The target is a resolvase/invertase-type recombinase catalytic domain-containing protein from Bacillota.

Target sequence: MNQIRVTAYARVSSKEQAEKELSIPAQLKAICKFCQDKGWKLVAEYVDEGKSAKTADRPAFQKMIAIAKKQNRHFDGIVVHKFDRFSRSREDHVVYKALLKKHGVHVYSVT

Starting minibinder sequence: QEEEEEEEEEEVVEEARKLLESQGYTVEEVSASEIDVEDIEDFFIMSIKGYEFLIVKMKDGILKFRLVPDDQ

Co-folded model of the target and the binder:
């Protein structure tokens, strides 16, 4: 009953699709296995697939972040395959991680 | 190519600035290193023309914003 609840976030840009990066199903499968191995409950999945090489729009990411800030959120963590799926720069990663931690949400990576 | 992308980014950054200022905020464009997370009251993510912005509301009421890099 005191199981950690997490959501998955997976992302592939249009450029990464052309470069044979790990597919969305493969990312989610790895995240699911990671959660199973840790005994964590995976309660939702958020997915972004890029439409253009010039844009980095992440509507599912934005929705996930907005929910993470709410008092009635139903997850304690976000799991990604690699940290670069969550944020594309190391500097922004530090900022996002600190901001989410203030709301009680932690970010984890499979790799 | 890089020149065209940089000009488009500058136009979108000014669009974001105008939008936030129109809502009555004093705004400042910053790098990630210029954000002191201990002084943040709240944060938001928004998109303009497919560009993603991180917006942080500082405890003193100033909004700091930055274009989130598109490095794939």
């Amino acid at each position: 009953m005191n199981q950690i609840r997490v959501t998955a976030y997976a992302r592939v840009s249009s450029k990464e699709q052309a470069e044979k990066e790990l597919s969305i199903p493969a990312q989610l499968k790895a995240i699911c296995k990671f959660c199973q191995d840790k005994g964590w409950k995976l309660v939702a999945e958020y997915v972004d697939e890029g439409k253009s090489a010039k844009t980095a729009d992440r509507p599912a990411f934005q929705k996930m972040i907005a929910i993470a800030k709410k008092q009635n959120r139903h997850f304690d963590g976000i799991v990604v395959h690699k940290f670069d799926r969550f944020s594309r720069s190391r500097e922004d990663h530090v900022v996002y991680k600190a901001l989410l931690k203030k709301h009680g949400v932690h970010v984890y990576s499979v790799t | 190519q890089e020149e065209e992308e940089e000009e488009e980014e500058e136009e979108v950054v000014e669009e974001a600035r105008k939008l936030l200022e129109s809502q009555g905020y004093t705004v400042e464009e910053v790098s990630a290193s210029e954000i002191d997370v201990e002084d943040i009251e709240d944060f938001f993510i928004m998109s303009i023309k497919g560009y993603e912005f991180l917006i942080v509301k500082m405890k003193d009421g100033i909004l700091k914003f930055r274009l989130v890099p598109d490095d794939q």

All structures and binding effects described here come from computation, not experiment.

Q: With the starting design as the baseline, what do the binder substitutions E52→D and D71→S do?

A: They are predicted to be deleterious. E52 forms a salt bridge with target R58, as D71 does with target R88, and the variant has no reliable bound model. Aspartate's shorter reach or serine's lack of charge could be responsible.

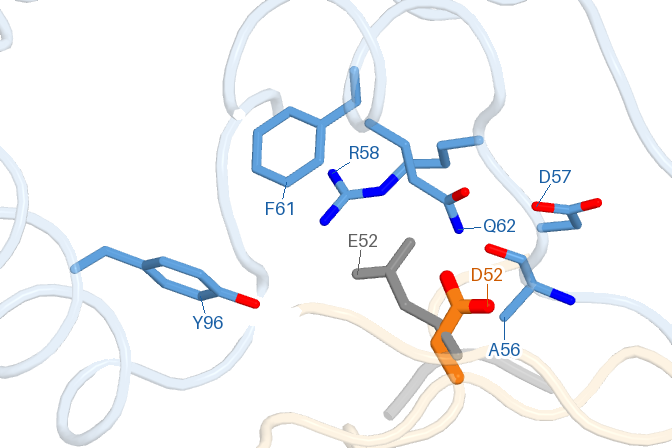
E52→D near target R58 and Y96, with the old side chain gray, the new one orange and target residues blue. The close-ups each come from a single predicted structure, whose polar contacts are dashed; only those that persist from model to model count as bonds in the text.

Q: What about V68→D with D70→Y?

A: The step is predicted to be neutral and is not kept. Replacing the loosely engaged valine, D68 pairs with target R58 but sits near the like charge of target D92. Y70 trades a salt bridge with target R88 for packing against target R11, R58, S87 and R88 and hydrogen bonds to the target backbone. Gains and costs may cancel.

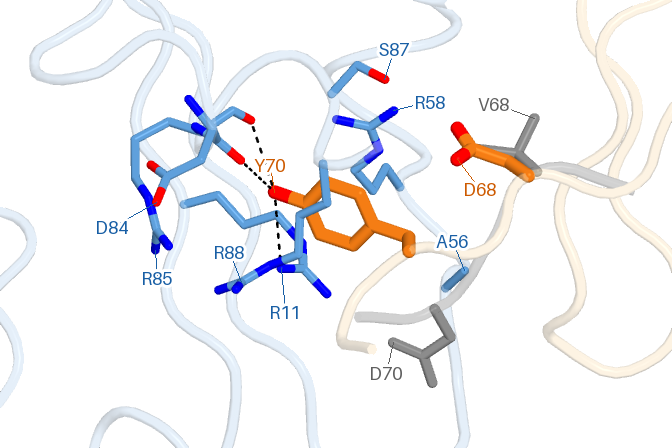
D70→Y and V68→D with target R11, R58, S87 and R88.

Q: Do E14→A and E41→A matter?

A: They score level with the baseline, which stays. Neither helix position 14 nor strand position 41 holds a steady target contact, before or after.

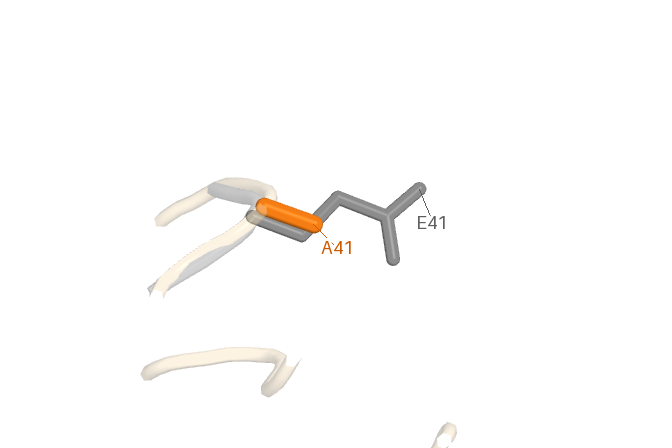
E41→A, with no target residue near enough to draw.

Q: How do F43→E and M46→L fare in the binder's second strand?

A: They score below the baseline. F43 rests against target I65, K69 and L99, while M46 only grazes target Q62. The variant cannot be placed confidently, plausibly because a charge enters a largely nonpolar patch.

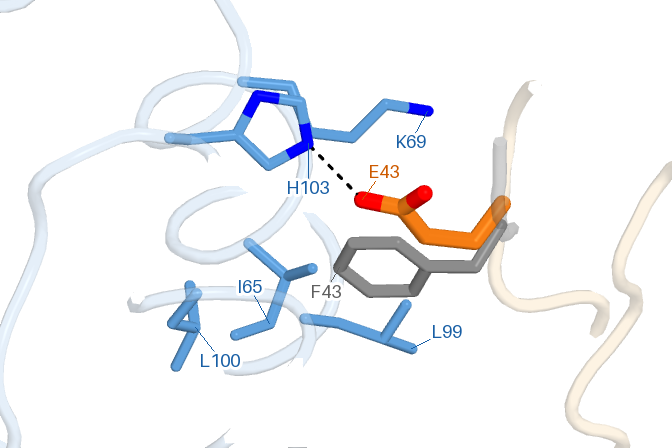
F43→E with target I65, K69 and L99.

Q: What follows from A32→Y and S47→K?

A: The prediction is deleterious. A32 lies against target E91, and S47 hydrogen-bonds to target D57 and Q62. Bulkier residues may not fit, though there is no dependable complex to confirm this.

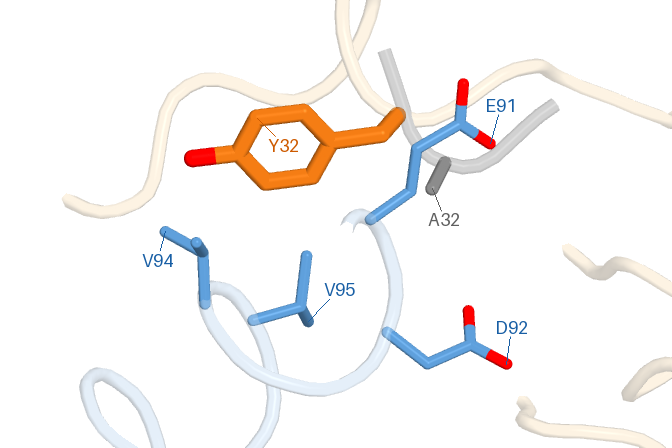
A32→Y with target E91, D92, V94 and V95.

Q: And the loop substitutions E38→Q and P69→H?

A: They are predicted to be neutral and are left behind. Either residue at 38 just brushes target K102. H69 loses proline's backbone hydrogen bond to target R88, while binder D70 gains packing on that arginine, perhaps compensating.

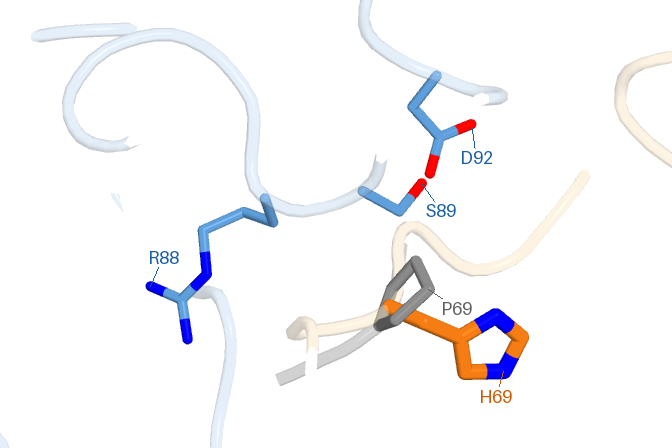
P69→H with target R88, S89 and D92.

Q: What happens with I40→L and L54→P?

A: This step scores below the baseline. I40 contacts target L99 and L54 contacts target Y96, but the variant finds no convincing placement. Proline may disturb the third strand, although its effect cannot be separated from leucine's.

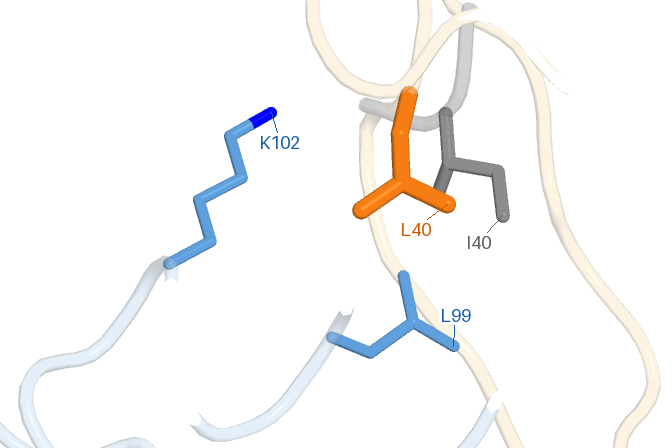
I40→L with target L99 and K102.

Q: How does F44→Y with E52→V compare?

A: It is predicted to be deleterious, and its binding mode is unresolved. F44 hardly reaches target K69, so the likelier cause is that valine cannot replace E52's salt bridge to target R58.

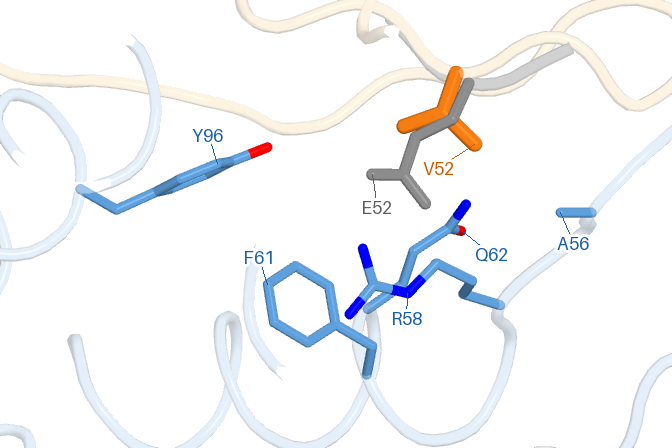
E52→V with target R58, F61 and Y96.

Q: What do R66→L and V68→M do?

A: Together they score below the baseline, with no trustworthy bound structure. V68 is marginal to the interface, whereas R66 lies against target D92 and pairs with its charge. Leucine probably suits that acidic neighbor poorly.

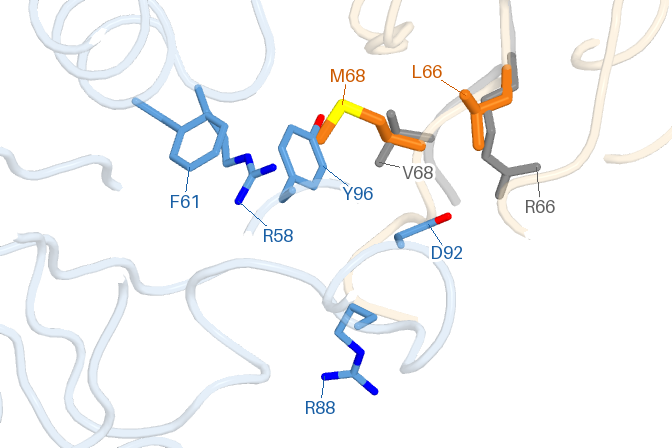
V68→M and R66→L with target R88, D92 and Y96.

Q: What of I45→Y with E52→W?

A: The pair is predicted to be deleterious. I45 nestles against target F61, Q62, I65 and Y96, and E52 pairs with target R58. Crowding by large rings, or the lost charge, may explain why no clear complex emerges.

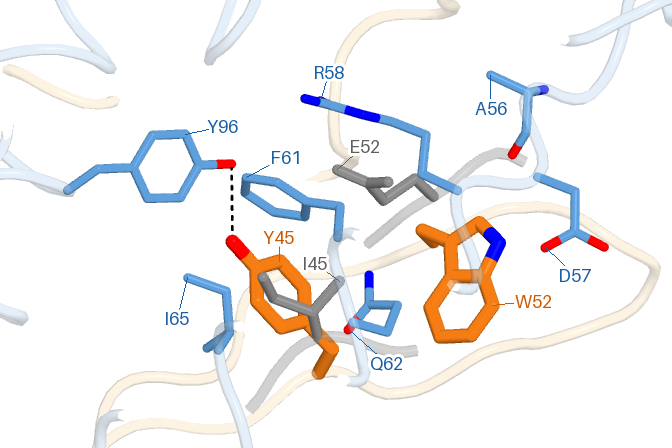
I45→Y and E52→W with target R58, F61, Q62, I65 and Y96.

Q: Where do E8→L and R66→A land?

A: They score below the baseline, again without a reliable placement. E8 only skims target K54, so suspicion falls on losing R66's salt bridge to target D92.

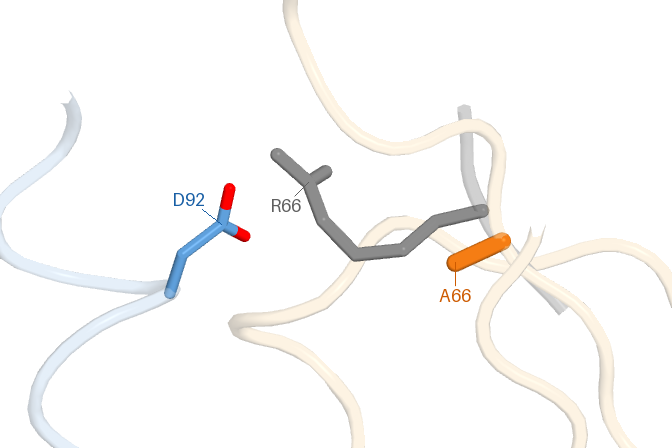
R66→A with target D92.

Q: What comes of I45→P and P69→Y?

A: This step is predicted to be strongly beneficial and becomes the baseline. P45 keeps isoleucine's contacts with target F61, Q62 and I65, though not Y96. Y69 exchanges a backbone hydrogen bond to target R88 for packing against target R11, R58, F86 and S87. Binder V37 and L54 now reach target L99, and binder F43 reaches target L100, while binder S47 loses its bond to target D57. Closer seating on the nonpolar patch may explain the gain, but neither substitution can be credited alone.

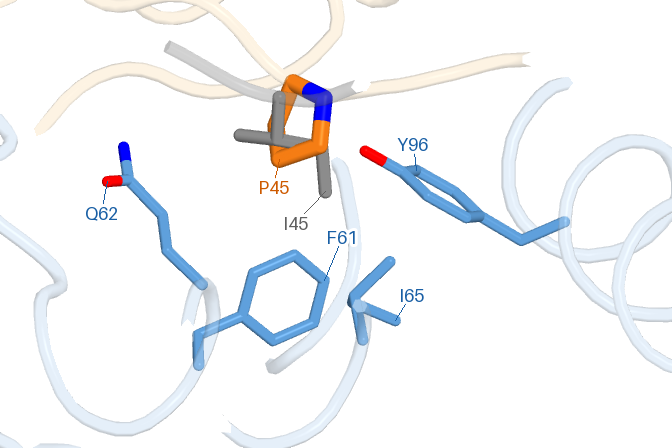
I45→P with target F61, Q62, I65 and Y96.

Q: From there, what do I40→V and Y69→V do?

A: They score above the baseline and are carried forward. V40 still touches target L99 and adds a backbone hydrogen bond to target K102. V69 gives up tyrosine's packing, suggesting that it is dispensable. The binder shifts: F43 meets target Y96, L54 trades target L99 for V95, and R66 gains a salt bridge to target E91. The benefit may lie in this repositioning.

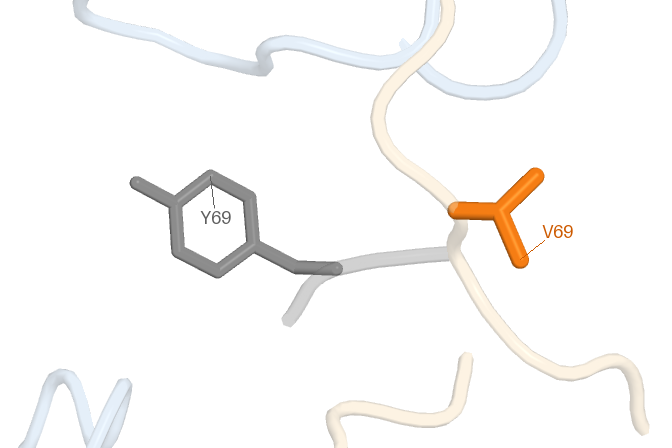
Y69→V, with the old binder overlaid on the new pose and no target residue near enough to draw.

Q: How do S31→K and D70→E fare?

A: They are predicted to be deleterious. Position 31 has no lasting target contact either way. E70 still lies against target R88 but lacks aspartate's salt bridge, and binder Q72 loses its packing there. The earlier neutral step with Y70 also loses this bridge, so the difference may be that glutamate brings no compensating contacts.

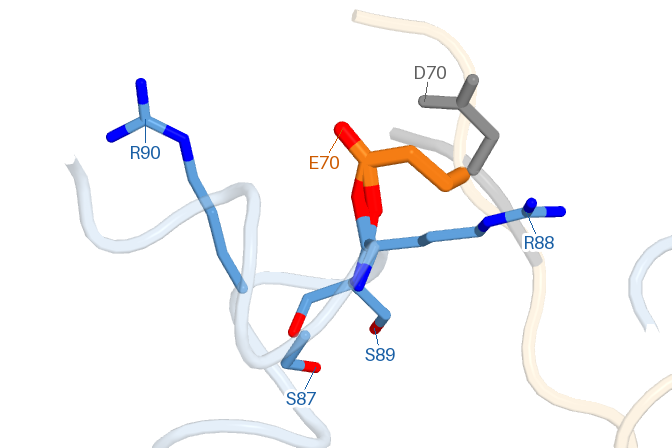
D70→E with target S87, R88, S89 and R90.

Q: What about V37→N with E52→Q?

A: The pair scores far below the baseline. N37 keeps valine's backbone hydrogen bond to target K102 but stops packing against it, and Q52 touches target R58 without a salt bridge. Binder D71 loses its hold on target R88, S89 and R90. These losses apparently outweigh binder S47's restored bond to target D57.

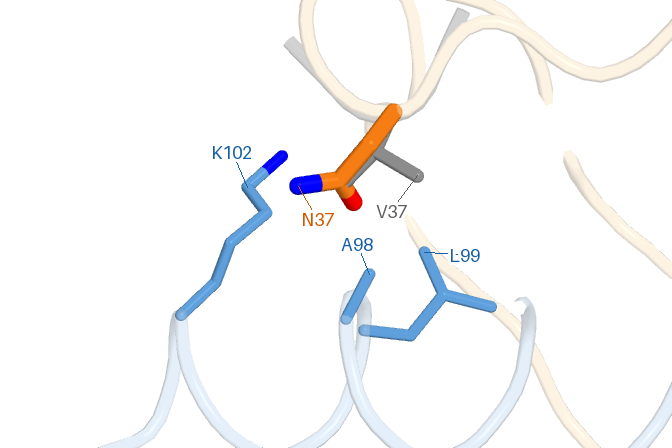
V37→N with target A98, L99 and K102.

Q: What is the effect of F43→V and M46→F?

A: It is predicted to be strongly deleterious. V43 keeps the backbone bond to target K69 and touches target V95, Y96 and L99, but loses phenylalanine's packing against target I65, K69 and L100. Valine seems too small to span the patch. Binder V37 also lets go of target L99 and K102, although binder E41 gains a backbone bond to the latter. Position 46 stays peripheral.

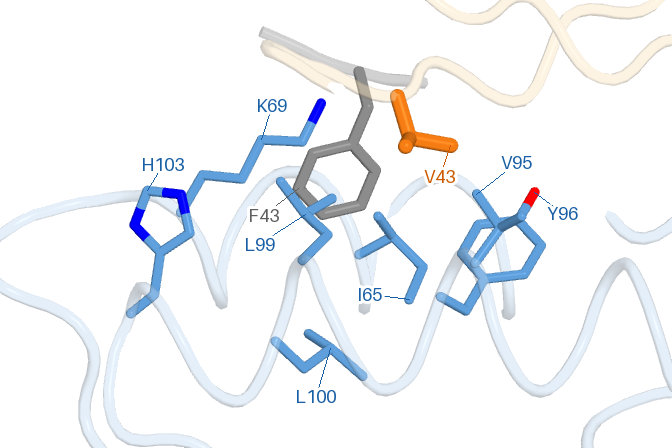
F43→V with target I65, K69, V95, Y96, L99 and L100.

Q: And D42→N with D71→E?

A: They score far below the baseline. N42 reduces a salt bridge with target K69 to a hydrogen bond. D71 hydrogen-bonds to the backbone of target R88 and R90 and packs against target S89 and R90, whereas E71 scarcely meets that stretch. Charge may matter at 42 and length at 71, though neither is tested alone.

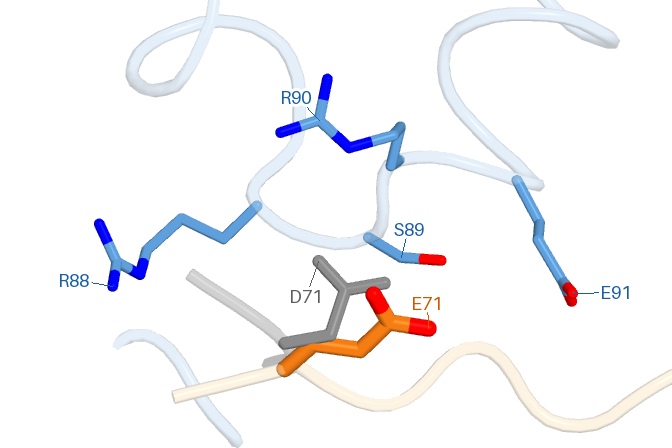
D71→E with target R88, S89, R90 and E91.

Q: Which design is best overall?

A: The one carrying I40→V, I45→P and P69→V scores far above the start and has a confidently predicted interface.

Final sequence: QEEEEEEEEEEVVEEARKLLESQGYTVEEVSASEIDVEDVEDFFPMSIKGYEFLIVKMKDGILKFRLVVDDQ

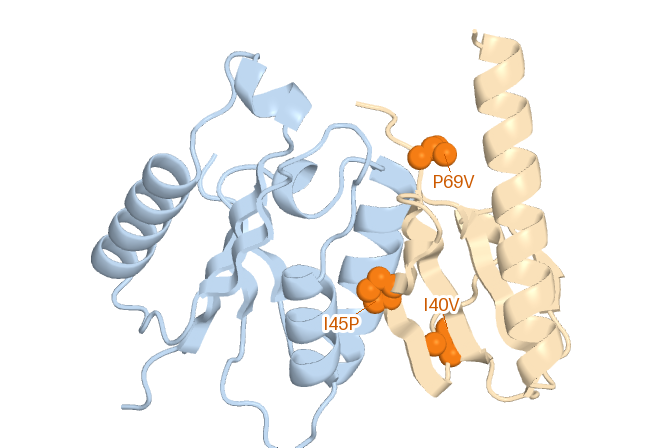
The final complex, with the target pale blue, the binder pale orange and side chains that differ from the start as orange spheres.

Q: What does this target want from a binder?

A: The predictions favor a nonpolar center flanked by matched charges, though paired substitutions make each position's role an inference. A large aromatic residue, binder F43, spans target I65, K69, Y96, L99 and L100. Compact binder P45 sits against target F61, Q62 and I65. Aliphatic binder I35, V37, V40 and L54 cover the target helix from V95 to K102, with the backbones of V37 and V40 bonding to that lysine.

Around this center, the favored binder has acids at 42, 52 and 70, facing target K69, R58 and R88 respectively, arginine at 66 for target E91 and D92, and a short aspartate at 71 for the target backbone around R90.

The predictions disfavor steps that shrink or charge binder F43, replace E52 or R66, neutralize D42, or lengthen D70 or D71 to glutamate. They also caution against bulky residues at 32, 45 and 47, and proline at 54.